Researcher: The target is a YolD-like family protein from Bacillus: MKFILPEHNEALRQLHLAKKIERLVLSPEQLEEFEYTIATAMSEDLALNFDLFDNRFVREITGKVGYVDHLRKEFKVKDDRGDTNFIRFADILNVKTP

The starting antibody Fv, numbered sequentially along each chain, is: VH: QVQLKQSDAELVKPGASVKISCKASGYPSNIYPSHWVKQKPEQGLDWIGYIDPENGEIKYNEKFKDKVTLTADKSSSTASMHLNSLTSEDSAVYFCKRDGVFSIYWGQGTTLTVSS VL: DILMTQSHKFMSTSVGDRVSITCKASQDVGKELAWYQQKPGRSPKVLIYSGFIRSTGVPDRFTGSGSGTDFTLTISNVQSEDLTDYFCQQSYHYPQTFGVGTKLELK

Structure prediction before any mutation:
Amino acid sequence: MKFILPEHNEALRQLHLAKKIERLVLSPEQLEEFEYTIATAMSEDLALNFDLFDNRFVREITGKVGYVDHLRKEFKVKDDRGDTNFIRFADILNVKTP
Amino acid sequence: QVQLKQSDAELVKPGASVKISCKASGYPSNIYPSHWVKQKPEQGLDWIGYIDPENGEIKYNEKFKDKVTLTADKSSSTASMHLNSLTSEDSAVYFCKRDGVFSIYWGQGTTLTVSS
Amino acid sequence: DILMTQSHKFMSTSVGDRVSITCKASQDVGKELAWYQQKPGRSPKVLIYSGFIRSTGVPDRFTGSGSGTDFTLTISNVQSEDLTDYFCQQSYHYPQTFGVGTKLELK
């Protein structure tokens, strides 16, 4: 459905942002592809680019997964600055090679 | 697609030992723990334990700690479960499963029959 | 050990109905709960994991809800192939534990 809104840029921008966030709900098939990408990169010692949900915003991290904590449901990722990041499985919106 | 292929059904005598294997294929899934589950006919499922092939970490259900030994071979993507001192109470279907980040995969099951 | 209770061992329904199967954990398990369907002689088929995430290939008539201790699997527009066994599993505490199952059968 296409809304025909007046030329109110802020109201239209807010509607598009809300729809964008809602459209980041991933299909099971997309999640399986992410899992394949992560498993392959870990196996080949390759870096990954992650898009993460962070309180209504997308945060980006690039780095190598060094450890999977299956109890905490998170990855330990060392980014390209050498900092350790913990990425919760539930926060992952996209995964790709850099 | 990911597939977990378990070893064939076993018919064994009481007191024997058996090894049930589970090989993953379809993508490199050797980084995730292999879990084992027991199901007796018309009964519920019991979680046996897991083994993490990356660091060798093992956790057993206390109920099975003296019955079961878990091993994994990262290079072949194969997890194995050794059952010792078999009795008729060990007759069941045994499943392996792998819990990924966004997925859960089950093997086809291995039927163990301990004849008395 | 965490006891997973499915209050009904059997539930009767008709094709086209909506049915809800419940699972109660004896302790808080967060959202670490999966729902399985199992047909006789077959491996469990995962329907829902992490409490609400539908597995690949599972029809959208299956939905999971709840968190903490109270979880529900809802089947809308029940089909004849849905008349089988369903059980839950928590993966938050060790040992991981399963519900004993609910058999969905024709009224």

Modeller: All structures and binding effects here are computed by a model, not measured.

Researcher: What does heavy Y27N do in CDR-H1?

Modeller: The tyrosine rests on Y36 and A39 of a target helix. Predicted affinity is about the same after the change. Asparagine still reaches Y36, suggesting that the full ring is dispensable.

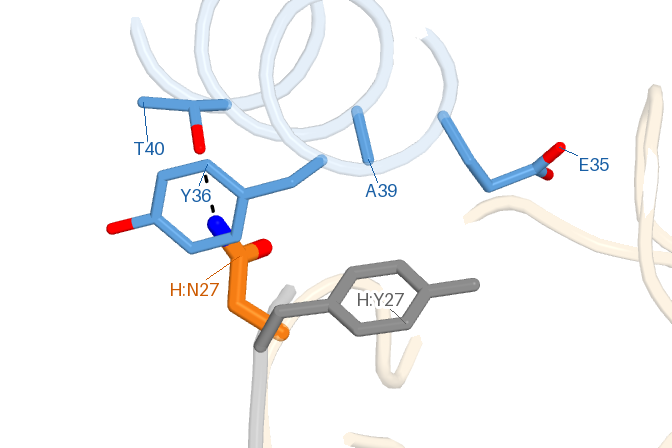
Heavy Y27N by target E35, Y36, A39 and T40, with the old side chain gray, the new one orange and the target blue. Throughout, dashed lines are the polar contacts of just the one model drawn; the text counts only contacts that most of the models share.

Researcher: What about heavy S103R with light Y94W?

Modeller: In CDR-H3, S103 hydrogen-bonds to target E35, while light Y94 lies against target L71. The pair leaves predicted affinity essentially unchanged. Arginine forms a salt bridge with target E32, but tryptophan finds no stable contact, so gain and loss may cancel.

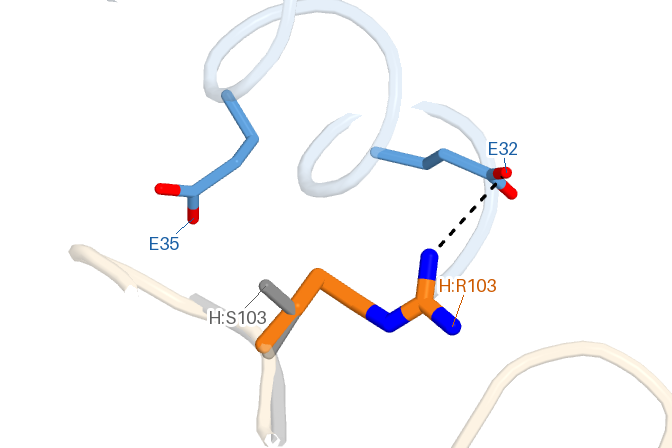
Heavy S103R with target E32 and E35.

Researcher: And heavy F102L with light Y49V?

Modeller: F102, in CDR-H3, nestles among target L31, F34, E35 and I92, and framework Y49 grazes L31. Predicted affinity is lower. Leucine touches target L31 and F89 but misses F34 and I92, and valine makes no lasting contact. Poorer filling of this hydrophobic pocket is plausible, though either change could be responsible.

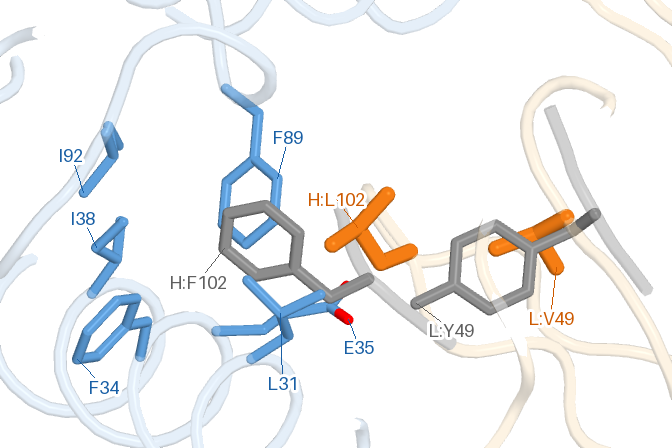
Heavy F102L and light Y49V with target L31, F34, E35, I38, F89 and I92.

Researcher: How does light E32Y fare in CDR-L1?

Modeller: The glutamate forms a salt bridge with target K73. With tyrosine, predicted affinity holds level. The ring lies against the lysine, so packing seems to serve as well as charge pairing.

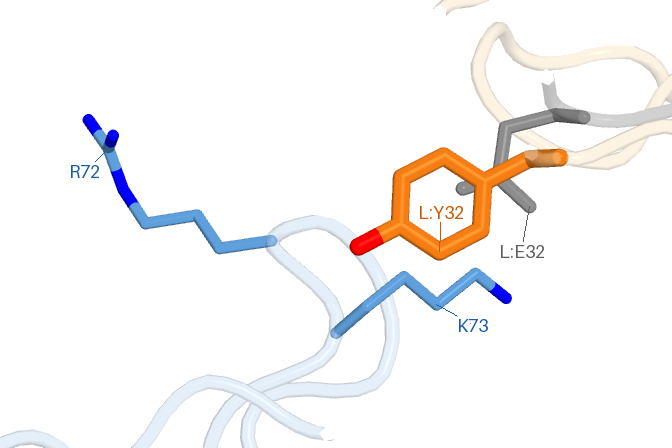
Light E32Y with target R72 and K73.

Researcher: Suppose heavy I31V and heavy N55Q come together?

Modeller: I31, in CDR-H1, sits on target A39 and M42, and N55, in CDR-H2, just brushes target Y67. Predicted affinity is higher, and this variant becomes the parent. Valine adds target S43, while the longer glutamine packs on the target strand at Y67 and V68 and hydrogen-bonds to the V68 backbone. Heavy D52 and E57 gain hydrogen bonds to target H70 and Y67 respectively, although the light E32 salt bridge goes. A closer fit along the strand may explain it, but neither change is tested alone.

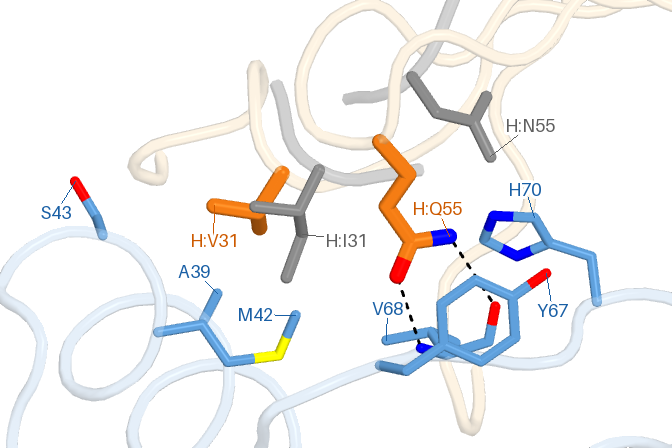
Heavy I31V and N55Q with target A39, M42, S43, Y67, V68 and H70.

Researcher: What happens with light S91L in CDR-L3?

Modeller: Serine only skims target L71 and K73. There is no appreciable shift in predicted affinity. The new hydrogen bond to K73 uses the binder's backbone, so the leucine side chain appears to add little.

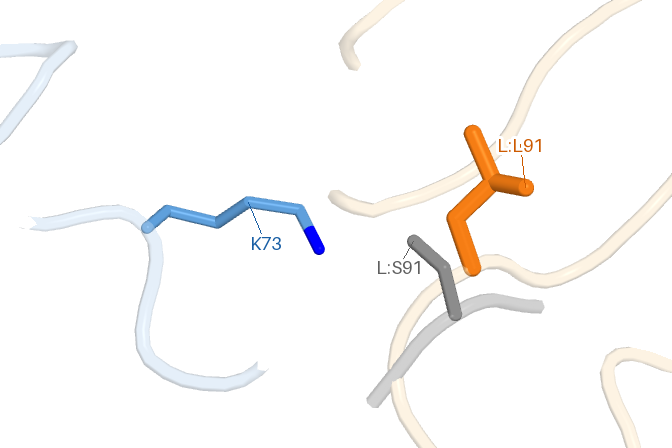
Light S91L with target K73.

Researcher: And heavy F102G?

Modeller: The ring contacts target L31, F34 and I92, and the residue's backbone hydrogen-bonds to target E35. Predicted affinity is much lower. No reliable binding arrangement emerges, so new contacts cannot be described. Glycine presumably empties the pocket and loosens the loop.

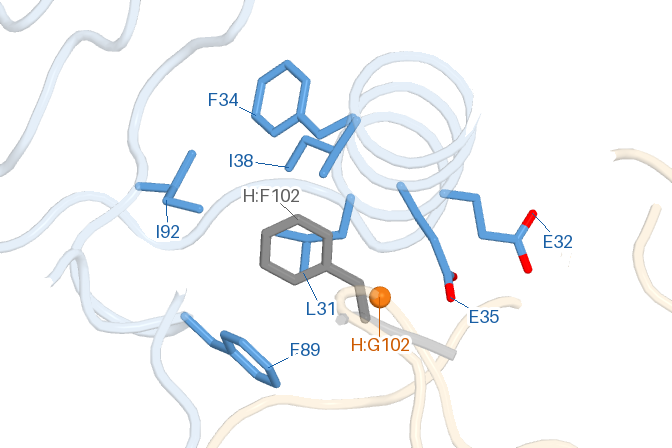
Heavy F102G with target L31, E32, F34, E35, I38, F89 and I92.

Researcher: What does light T56E do in CDR-L2?

Modeller: Threonine touches target P28 and E32 and hydrogen-bonds to the P28 backbone. Predicted affinity stays comparable. Glutamate keeps the proline contact but sits near the like charges of target E29 and E32. Water may screen that repulsion, or small gains elsewhere may offset it.

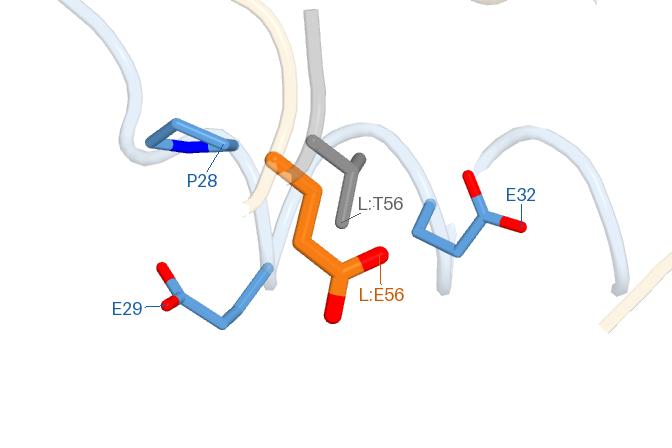
Light T56E with target P28, E29 and E32.

Researcher: How about heavy Y32R in CDR-H1?

Modeller: This tyrosine hydrogen-bonds to target E35 and packs against E35 and A39. The variant has lower predicted affinity. Arginine makes a salt bridge with E35, but the A39 contact disappears, as does the backbone bond from heavy S103 to E35. Complementary charge apparently cannot replace the ring's fit.

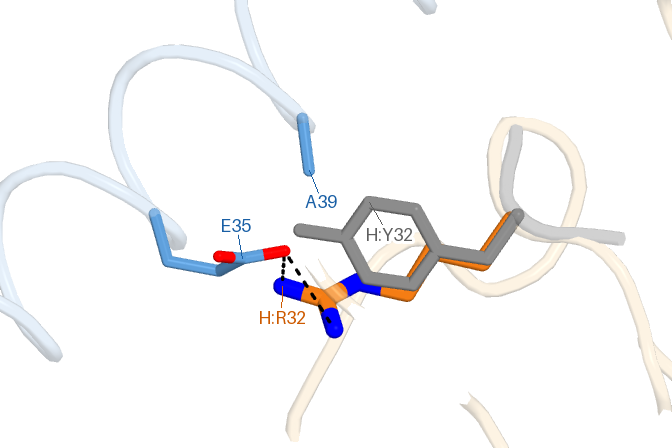
Heavy Y32R with target E35 and A39.

Researcher: And light T56V?

Modeller: The parent's threonine meets target P28 and E32, bonding to the proline's backbone. Predicted affinity is similar with valine. It preserves the packing without a hydroxyl, which suggests that the hydrogen bond matters little.

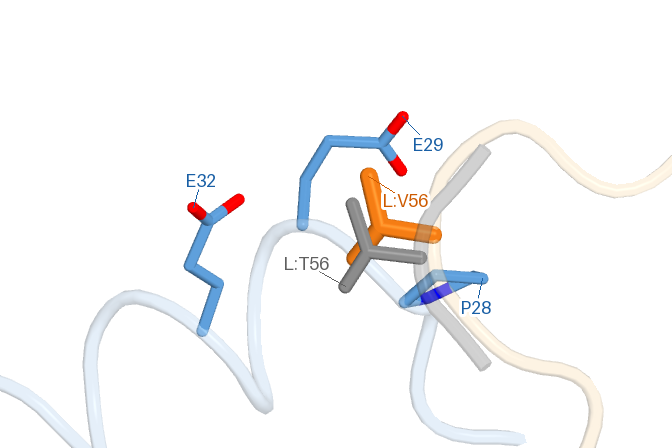
Light T56V with target P28, E29 and E32.

Researcher: What comes of heavy Y32D?

Modeller: Again the change replaces the tyrosine lying over target E35 and A39. Predicted affinity ends up lower. Aspartate puts a negative charge beside E35, and neighbouring contacts with target S43 and H70 are lost. Repulsion may contribute, but since arginine also falls short, the missing ring is the likelier shared cause.

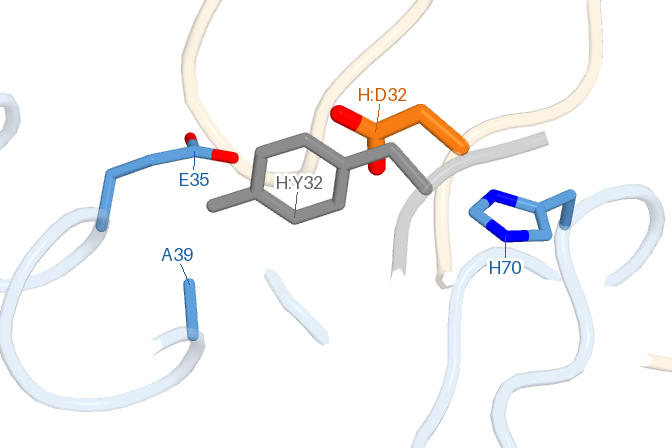
Heavy Y32D with target E35, A39 and H70.

Researcher: What about heavy S103F?

Modeller: Serine holds target E35 through side-chain and backbone hydrogen bonds. Phenylalanine gives higher predicted affinity and is carried forward in the new parent. The backbone bond survives, and the ring spreads across target L31, E32 and E35. Covering the leucine and the glutamates' carbon chains probably outweighs the lost hydroxyl. Arginine's earlier salt bridge brought no net gain, though it came with another change.

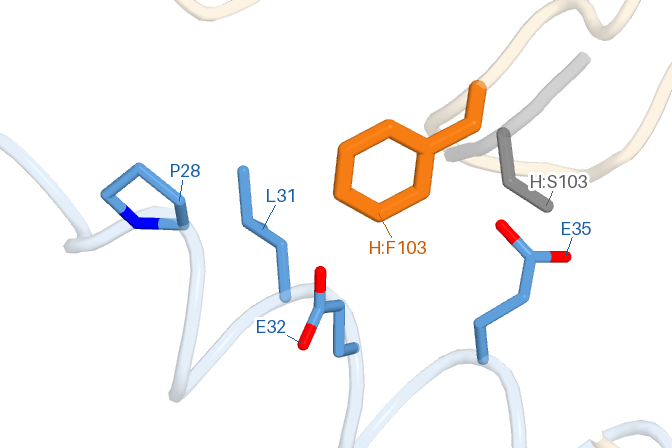
Heavy S103F with target P28, L31, E32 and E35.

Researcher: And heavy E54F in CDR-H2?

Modeller: The glutamate makes only glancing contact with target M42. Here predicted affinity is higher, so F54 joins the parent. The ring settles on target M42, V65 and V68, where helix meets strand, a nonpolar patch that should suit it better than a carboxylate. Heavy Y32 also gains contacts with target E35 and A39, while heavy E57 loses its bond to target Y67.

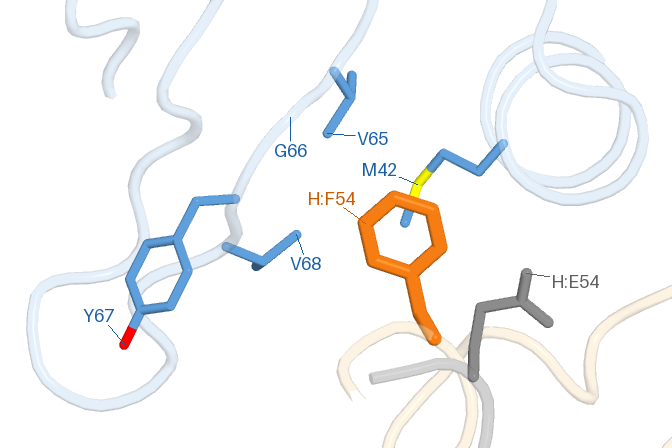
Heavy E54F with target M42, V65, G66, Y67 and V68.

Researcher: What does light E32Y do on this parent?

Modeller: The glutamate now scarcely reaches target L71 and K73. Predicted affinity hardly moves. Tyrosine packs on target L71 and R72, and heavy D99 pairs with target K73, but heavy D52 lets go of target H70. These rearrangements may balance out.

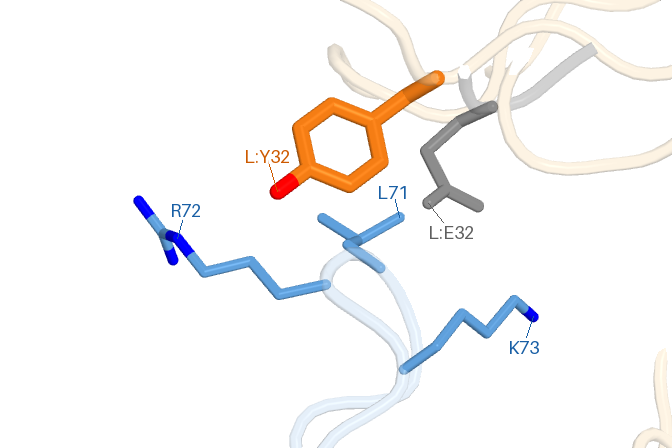
Light E32Y with target L71, R72 and K73.

Researcher: How do heavy V101I and light S91L behave together?

Modeller: V101, in CDR-H3, fits against target I38, F75 and F89, with its backbone bonded to target E35; light S91 grazes target L71 and K73. The variant roughly matches the parent in predicted affinity. Isoleucine keeps those contacts and adds packing on E35, leucine stays marginal, and heavy D52 loses target H70. Valine may already fill the space adequately.

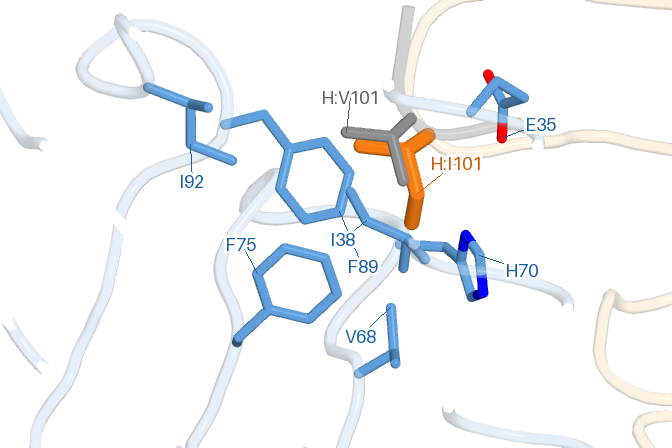
Heavy V101I with target E35, I38, V68, H70, F75, F89 and I92.

Researcher: And light Y92N in CDR-L3?

Modeller: This tyrosine brushes the target loop at L71 and R72. Predicted affinity is effectively unaltered. Asparagine retains a faint touch on L71, consistent with a position that bears little load.

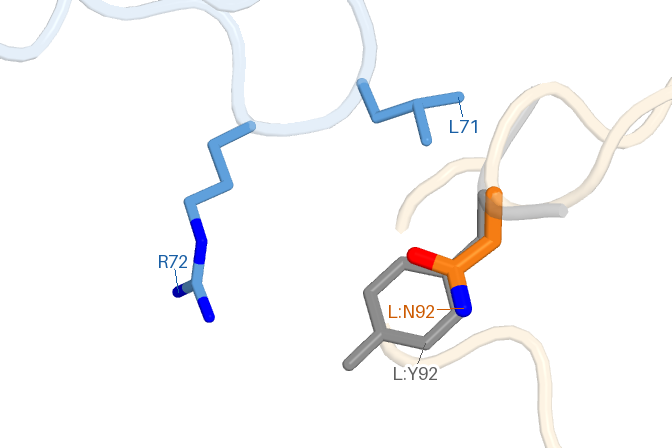
Light Y92N with target L71 and R72.

Researcher: What about heavy P33I with heavy V101I?

Modeller: P33, in CDR-H1, leans on target H70, and V101 on target I38, F75 and F89. Together the changes make no clear difference to predicted affinity. Each isoleucine keeps its predecessor's contacts, although heavy F103 loses its hold on target E35. The extra bulk seems tolerated without being useful.

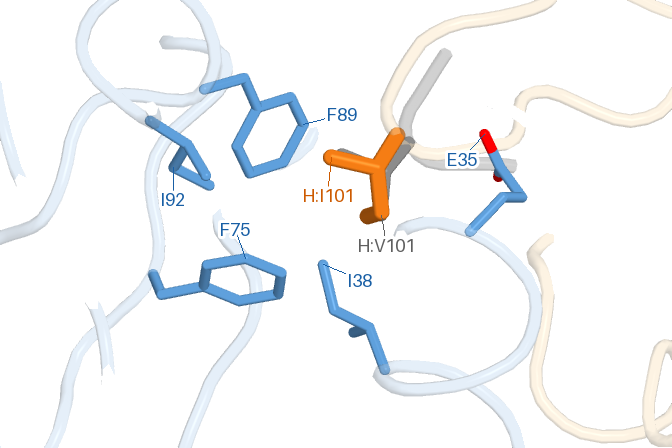
Heavy V101I with target E35, I38, F75, F89 and I92.

Researcher: And heavy P33N with heavy F102V?

Modeller: Proline rests on target H70, while F102 contacts target L31, F34, E35, I38 and I92. This variant's predicted affinity is far lower. Asparagine hydrogen-bonds to H70, and valine keeps the backbone bond to E35 but packs only on target F89. The antibody shifts, and heavy Y32 loses its hydrogen bonds to E35. An underfilled pocket would agree with the leucine and glycine variants, though P33N may share the blame.

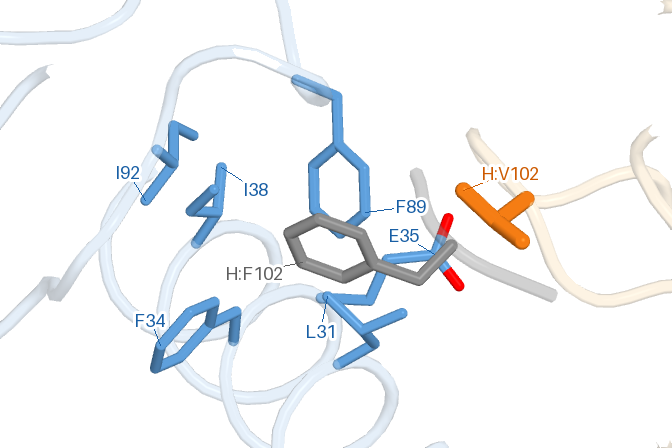
Heavy F102V with target L31, F34, E35, I38, F89 and I92.

Researcher: Which design comes out best overall?

Modeller: The one carrying heavy I31V, E54F, N55Q and S103F, with the light chain unchanged. Its predicted affinity is much higher than the starting design's, and its interface is modelled with confidence: VH: QVQLKQSDAELVKPGASVKISCKASGYPSNVYPSHWVKQKPEQGLDWIGYIDPFQGEIKYNEKFKDKVTLTADKSSSTASMHLNSLTSEDSAVYFCKRDGVFFIYWGQGTTLTVSS VL: DILMTQSHKFMSTSVGDRVSITCKASQDVGKELAWYQQKPGRSPKVLIYSGFIRSTGVPDRFTGSGSGTDFTLTISNVQSEDLTDYFCQQSYHYPQTFGVGTKLELK

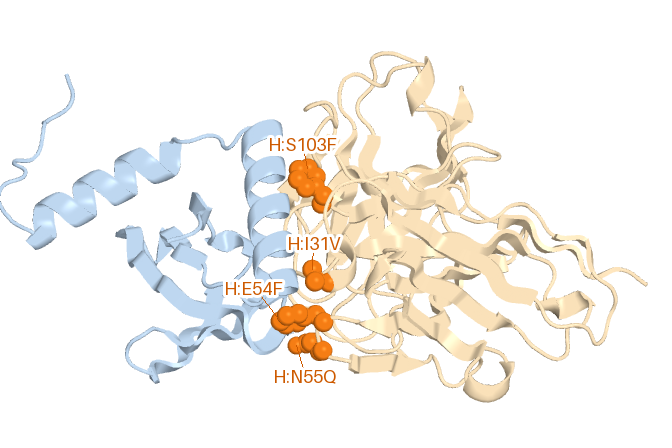
The final complex, with the target pale blue, the binder pale orange and side chains that differ from the start as orange spheres.

Researcher: So what does this target want from a binder?

Modeller: The predictions favor heavy-chain rings on its nonpolar surfaces: F102 in the pocket lined by target L31, F34, I38 and I92, F103 across target L31, E32 and E35, and F54 on target M42, V65 and V68. Valine or isoleucine suits heavy 101, against target F75 and F89. Target E35 is the polar anchor, held by the CDR-H3 backbone and heavy Y32. Heavy V31 on the helix and Q55 bonding to the strand are favored as a pair.

The predictions argue against shrinking heavy F102 or replacing heavy Y32 with a charged residue, even one that pairs with target E35. Heavy 27 and light 32, 56, 91 and 92 tolerate the changes tried, but none brings a clear gain in predicted affinity.